# Designing a minibinder against a Nevskiales glyoxalase

The site on this glyoxalase poses a problem of mixed chemistry. Nonpolar side chains from several strands lie between a helix and loops, bordered by polar backbone groups, and a helical binder of 66 residues must complement both kinds of surface. All structures and outcomes here are computed, with no affinity measurements behind them.

Target sequence: MQTKQAQPGSFGPVRQLGYVVEDLDAAVDAWTRQLGVGPWLLIRNIPLHSVYLGQPSTPLIDIALSYRGDLQIELIQQRNDAASPYRDAAHPGLHHMAFVCDDIEADLRKAQAQGLRVVCDIRMPAGGRYVYLQSPELGPQVYVEFLENTAQMRDMIAQGVAASAAWDGGGEPAVIDFAAMAGG

Starting binder: GLIELLIRTKKRMNKKAIKELRKLKSEERKRYFLRVFLDMLEYKLDDVYREYEERERRRGGRGRRR

Predicted complex (target, then binder):
Amino acid sequence: MQTKQAQPGSFGPVRQLGYVVEDLDAAVDAWTRQLGVGPWLLIRNIPLHSVYLGQPSTPLIDIALSYRGDLQIELIQQRNDAASPYRDAAHPGLHHMAFVCDDIEADLRKAQAQGLRVVCDIRMPAGGRYVYLQSPELGPQVYVEFLENTAQMRDMIAQGVAASAAWDGGGEPAVIDFAAMAGG
Amino acid sequence: GLIELLIRTKKRMNKKAIKELRKLKSEERKRYFLRVFLDMLEYKLDDVYREYEERERRRGGRGRRR
């Protein structure tokens, strides 16, 4: 009988922890006050064009982004009833860990060979590809996310890490409203 | 056309974005804000283009009445 050797360091370091929250502004306030994580950038009203469990779906989300060291903290509130890994989360709170993939196709092949299954595929035309995976062996509450490592992703992470490293503890969250970008 | 629509949308969003940007006190926050804003603007362009393609499909089908 041959025992399969584990592959240490598969997919590299965890680069993001994602949380599903019921009240984004309250969660941002709590993370700021209680954990000292900041500054926050909020992006409101994002339509995520996805294929979820084999079906097209467009969850409408608000997100908040900040950093602890090199780790991105992402807080997500879904605004509509569209099918999504956020709506279907077993409970609010910690939702996923994310890896940044230099070759997302190769990482997807490896993950699937190791027993993970793609459950949601999100394509961001300028921002690359975002894929959620699950495994029965990890449990239905555990999501893994692969983030395609584009030049834009690298630059966004670098600038966000720098903003958090320089943060003095003050200031209000900055806000980008995606809906207002089209019409004011 | 599409470019003209984008320019008008960008002008209105740029004023709101400039107001947000001016509130930020550190260069690091300004750079981060600008990076993310540009990424979202590119995504907005694609979203507008998707709507345009949907309209073109409806227009191409207008000759087929039921």

The binder's second helix lies across the site, and its first helix reaches one edge. Each candidate is made from the running best and compared with it. Residues belong to the binder unless assigned to the target.

1. Lys44Val/Asp47Ile comes out about level in the prediction. Valine still touches target Phe178 but gives up lysine's hydrogen bond to that residue's backbone. Isoleucine loses aspartate's bond to target His49 and only grazes the surface. These polar links appear dispensable, but the starting design remains the running best.

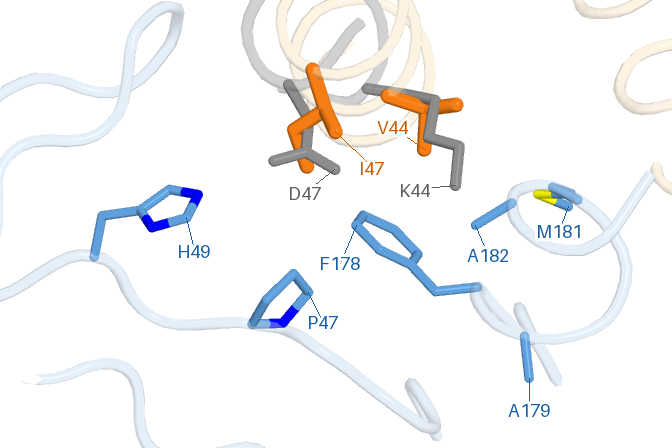
Lys44Val/Asp47Ile near target His49 and Phe178, with old side chains gray, new ones orange and target residues blue. Only one of the repeated predictions is pictured each time, with dashes for its possible hydrogen bonds; the text follows the consensus of the predictions, so the two can differ.

2. Met13Phe/Glu28Ile/Leu41Ala/Arg50Tyr is far inferior by the score. Beforehand, Glu28 rests on target Ala162, Ala163 and Ala166, Leu41 on target Met181, and Arg50 on target His49, while Met13 has no steady partner. The candidate cannot be placed reliably on the target, so the cause stays unknown.

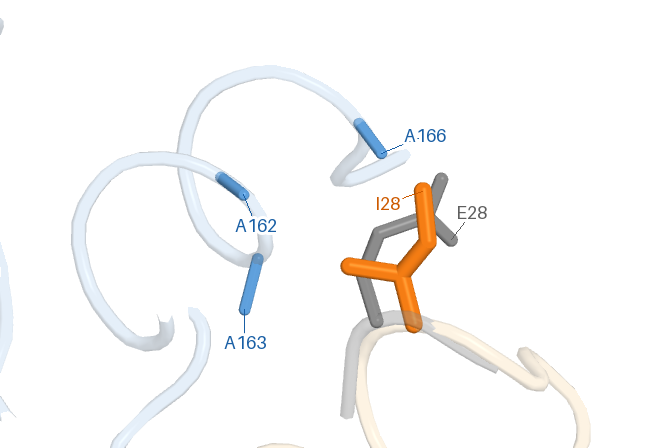
Glu28Ile beside target Ala162, Ala163 and Ala166.

3. Arg29Lys/Phe37Ile falls far behind in the prediction. Arg29 had touched target Pro39 and bonded to the backbone of target Glu172, and Phe37 had covered target Ile176 and Met181. No dependable arrangement emerges. Losing the broad ring may matter, although neither change is tested alone.

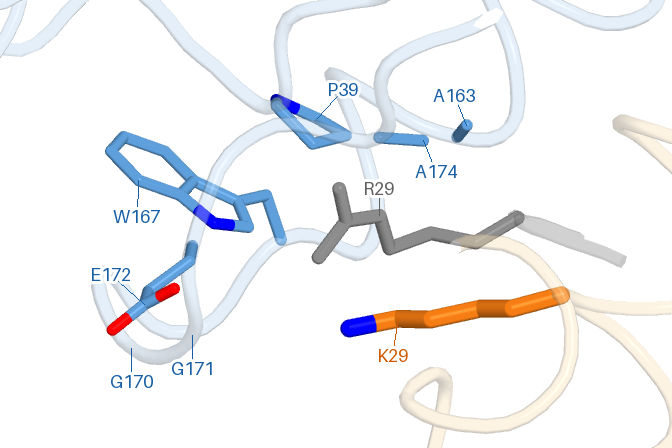
Arg29Lys near target Pro39 and Glu172.

4. Arg29Gln/Tyr32Phe comes out ahead in the prediction. Glutamine stays against target Pro39 without the bond to target Glu172. Phenylalanine keeps tyrosine's contacts with target Leu41, Tyr67, Gln159 and Gly160, exchanging target Met156 for Ala163. The hydroxyl had no hydrogen bond to the target, so removing it plausibly spares the cost of burying a polar group. Both changes enter the running best.

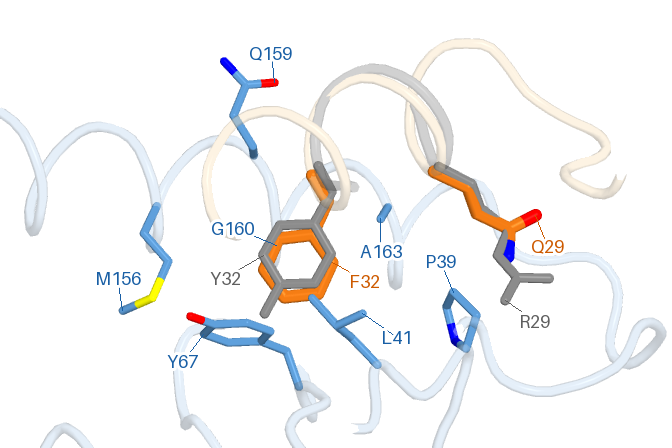
Tyr32Phe and Arg29Gln with target Pro39, Leu41, Tyr67 and Gln159.

5. By the score, Phe33Leu/Glu42Ser is greatly inferior, and its position on the target is uncertain. Phe33 had spanned target Leu41, Ala174 and Ile176, whereas Glu42 only brushed target Ala126. The smaller leucine may underfill this nonpolar patch, but serine could also weaken the helix.

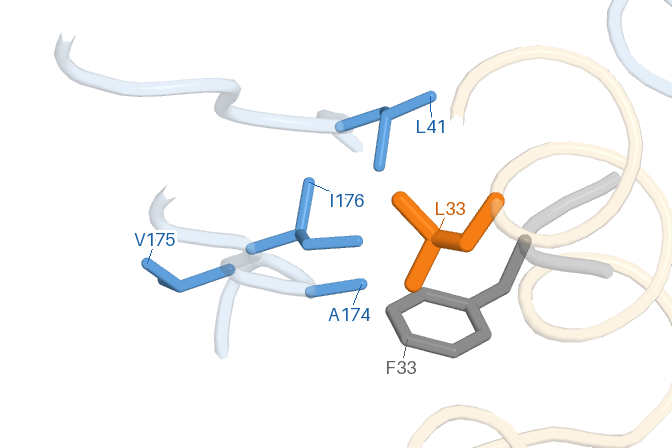
Phe33Leu among target Leu41, Ala174 and Ile176.

6. Met40Ile/Asp47Tyr proves superior by the score. Isoleucine meets the same target residues as methionine, Ile43 and Ile176, with a less flexible side chain. Tyrosine trades the bond to target His49 for packing against target Pro47 and Phe178, both natural partners for an aromatic ring. Either change could explain the gain, and both are carried forward.

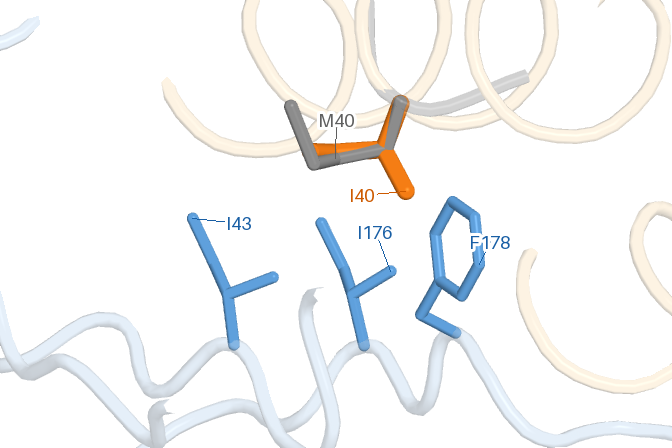
Met40Ile beside target Ile43, Ile176 and Phe178.

7. Arg31Ala/Glu51Lys leaves the prediction essentially unchanged. Alanine still reaches target Gln159, and position 51 has no steady contact with either charge. Arg35 loses its salt bridge to target Asp155 at no evident cost. Neither change is kept.

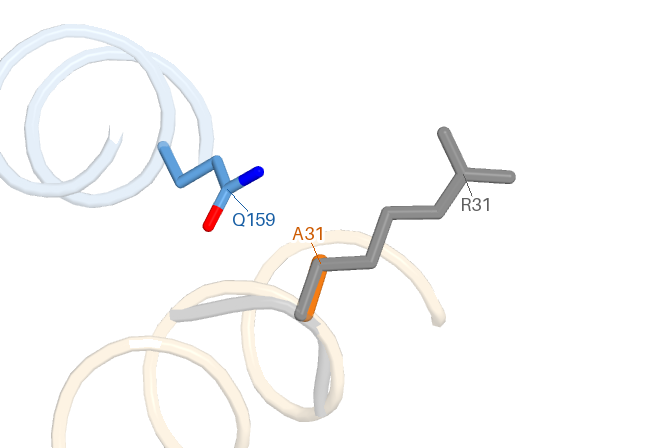
Arg31Ala next to target Gln159.

8. Arg12Glu/Phe32Trp/Lys44Val/Asp46Val comes out behind in the prediction. Tryptophan extends the contacts at position 32 to target Pro39, Trp40 and Leu65, and Val46 adds target Ala126. However, Glu12 leaves target Met181, Val44 lacks the backbone bond to target Phe178, and Val36 loses target Met156. The larger ring may displace its neighbors, though the four changes cannot be separated.

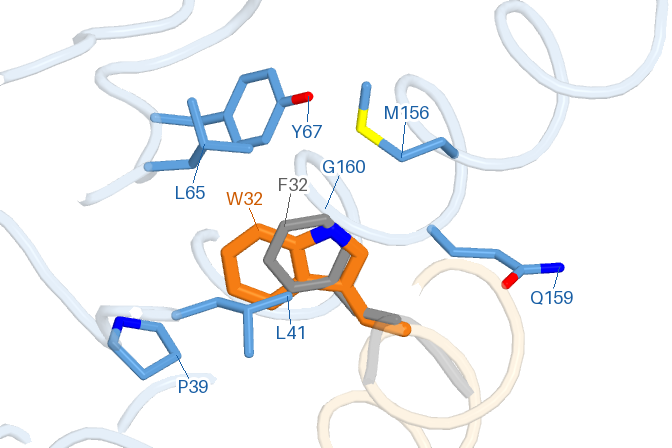
Phe32Trp among target Pro39, Leu41, Leu65 and Tyr67.

9. With Arg12Ala/Lys16His/Leu24Ile/Arg31Ala, the candidate comes out ahead in the prediction. Lys16 had scarcely reached target Ala180; histidine bonds to the backbone of target Val175 and Asp177 and lies against target Ile176 and Ala180. Its ring can both donate and accept hydrogen bonds, which suits a strand edge. Ala12 adds target Ala182 to its Met181 contact, Ile24 settles on target Ala174, and Ala31 retains target Gln159. The first helix seems better seated, and all four changes join the running best.

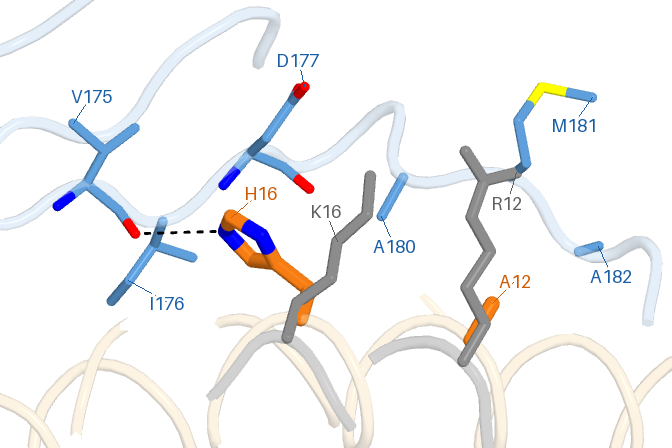
Lys16His and Arg12Ala along target Val175, Asp177, Met181 and Ala182.

10. Arg8Trp/Tyr47Ala is inferior by a wide margin in the score. Tyr47 had covered target Pro47, His49 and Phe178, none of which alanine holds. Tryptophan finds no steady partner where arginine grazed target Ala182, and Ala12, Met13 and His16 each lose a contact. Both the missing ring and a disturbed first helix may contribute.

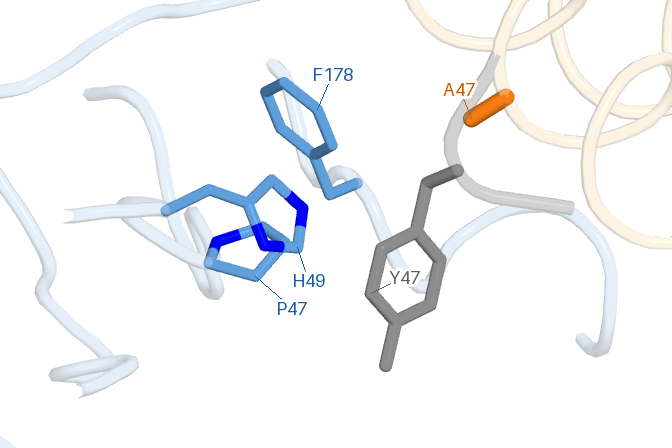
Tyr47Ala opposite target Pro47, His49 and Phe178.

11. The prediction puts Arg8Val/Gln29Ile/Phe32Gln/Arg35Asn far behind. Val8 stays peripheral and Ile29 keeps target Pro39, but Gln32 loses target Tyr67 and Met156. Asn35 bonds to target Gln159 while surrendering arginine's packing on target Gln152, Asp155 and Met156. A new hydrogen bond seems poor compensation for so much lost surface.

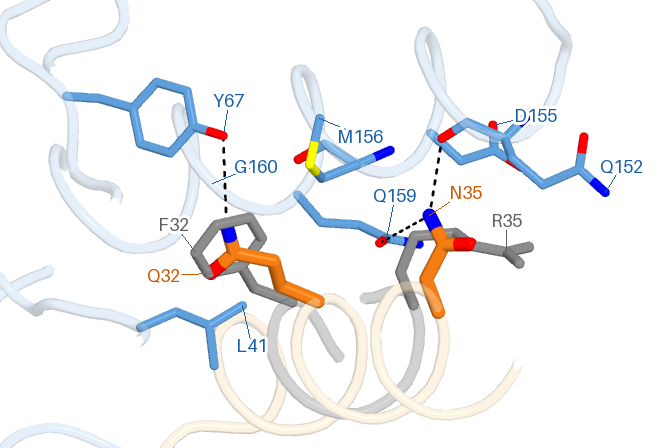
Phe32Gln/Arg35Asn near target Tyr67, Asp155, Met156 and Gln159.

12. Arg8Ala/Glu28Ala is about equal by the score. Position 8 still just brushes target Ala182, and Ala28 keeps target Ala162 and Ala163 while losing Ala166. Neither long charged side chain appears necessary. The running best stands.

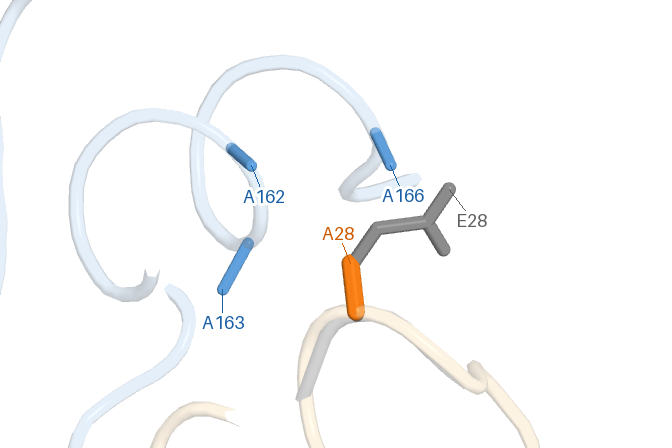
Glu28Ala facing target Ala162, Ala163 and Ala166.

13. His16Asn/Glu20Asp is inferior by the score. Asparagine forms neither of histidine's backbone bonds and only skims target Ala180. Aspartate preserves the bond to target Val175 but no longer packs against it. These shorter side chains probably reach the strand less well.

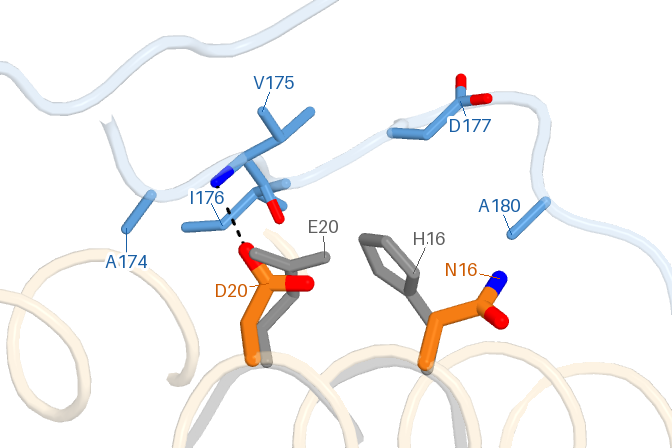
His16Asn/Glu20Asp along target Val175, Ile176 and Asp177.

14. His16Gln/Glu28Ala roughly ties in the prediction and is not adopted. Ala28 now touches only target Ala162. Glutamine, longer than asparagine, keeps the backbone bond to target Asp177 while losing the one to target Val175. This suggests that reaching target Asp177 matters more than having a ring.

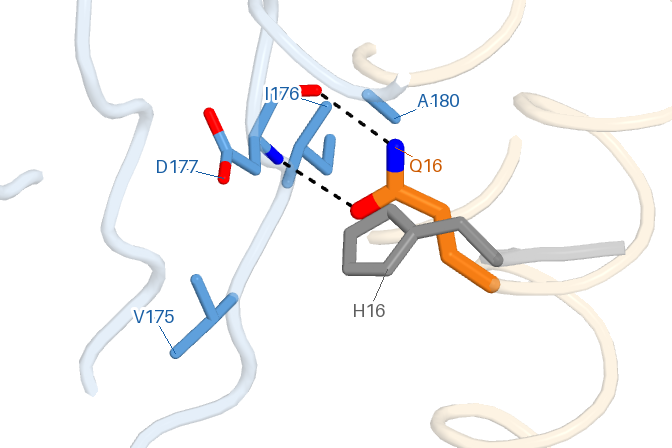
His16Gln beside target Val175 and Asp177.

15. Met13Leu/Phe32Val/Asp39Asn/Tyr47Phe comes out a long way behind in the prediction. Phe47 preserves tyrosine's contacts and Asn39 moves against target Gln152, but Leu13 loses target Phe178. Val32 retains only target Gln159, abandoning target Leu41, Tyr67, Met156 and Gly160. That emptied pocket is the likeliest cause, and it suggests that nonpolar character without sufficient size is not enough.

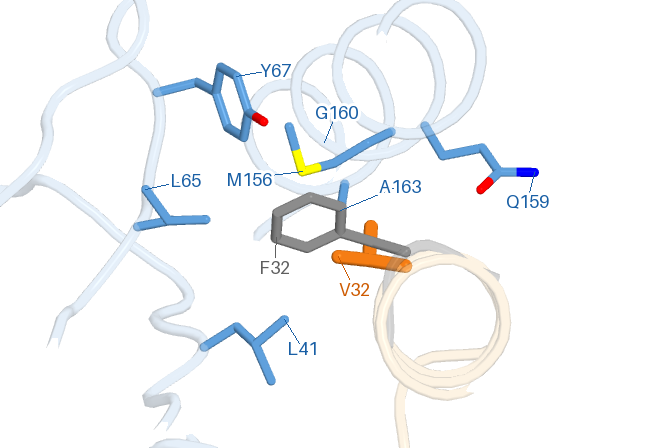
Phe32Val with target Leu41, Tyr67, Met156 and Gln159.

16. By the score, Thr9Val/Ile40Leu is inferior. Leucine touches target Ile43 and Ile176 just as isoleucine does, and valine gains target Met181 where threonine had no steady partner. Yet Ala12, Met13 and His16 each lose a contact. The first helix may have shifted, but the contacts do not show which change is responsible.

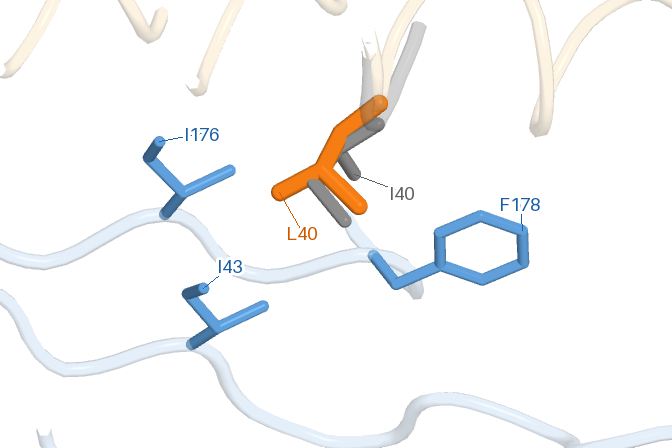
Ile40Leu beside target Ile43 and Ile176.

17. Glu20Arg/Gln29Tyr makes little difference to the prediction and is not retained. Tyrosine keeps target Pro39 and adds packing and backbone bonds at target Trp40 and Ala174. Arginine loses glutamate's bond to target Val175 and hardly touches it. The gain and loss may cancel, or both may be minor.

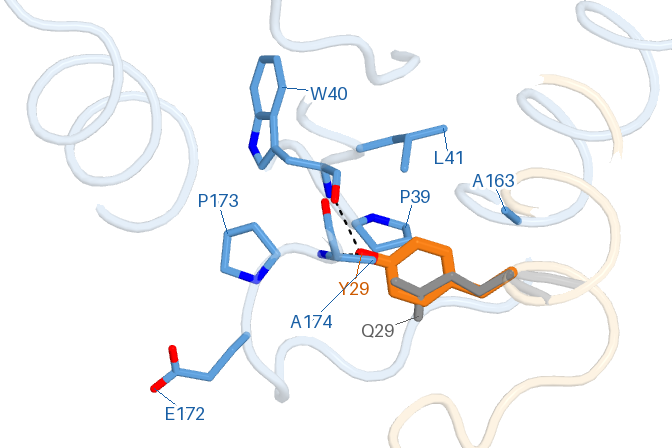
Gln29Tyr near target Pro39, Trp40 and Ala174.

The overall best is candidate 9, which carries Arg12Ala/Lys16His/Leu24Ile/Arg29Gln/Arg31Ala/Tyr32Phe/Met40Ile/Asp47Tyr. It comes out far ahead of the starting design in the prediction, and its interface is modelled with confidence.

Final binder: GLIELLIRTKKAMNKHAIKELRKIKSEEQKAFFLRVFLDILEYKLDYVYREYEERERRRGGRGRRR

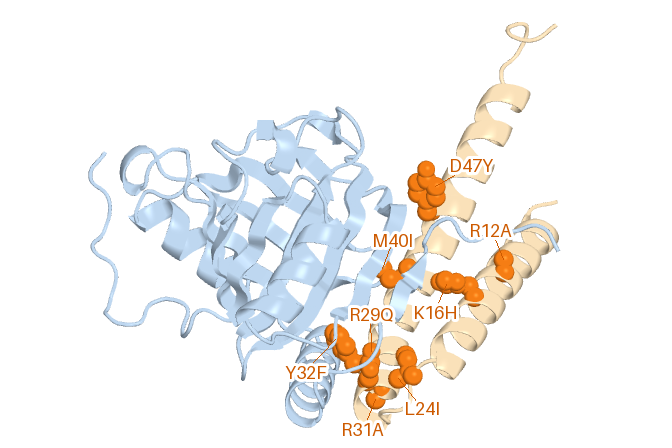
The whole final complex, with the target pale blue, the binder pale orange and side chains that differ from the start as orange spheres.

## What the target asks of a binder

Because changes always come in groups, these preferences are inferences. The predictions favor a nonpolar face on the second helix. Phe32 fills the pocket by target Leu41 and Tyr67, while Phe33, Val36, Phe37 and Ile40 cover the patch formed by target Leu41, Ile43 and Ile176. Further along, Tyr43 and an aromatic ring at position 47 engage the region around target Pro47, His49 and Phe178.

At the margins, the predictions favor a histidine or glutamine at position 16, long enough to bond with the backbone of target Asp177. The best design also places Glu20 at target Val175 and lays Arg35 along the target helix. Positions 8, 28 and 31 tolerate alanine, and the salt bridge to target Asp155 appears optional.

The predictions weigh against shrinking the rings at positions 32, 33, 37 and 47, and against shortening positions 16 and 20 together. Extra contacts alone are no guarantee: candidates bearing Trp32 or Tyr29 touch more of the target at those positions without any predicted improvement.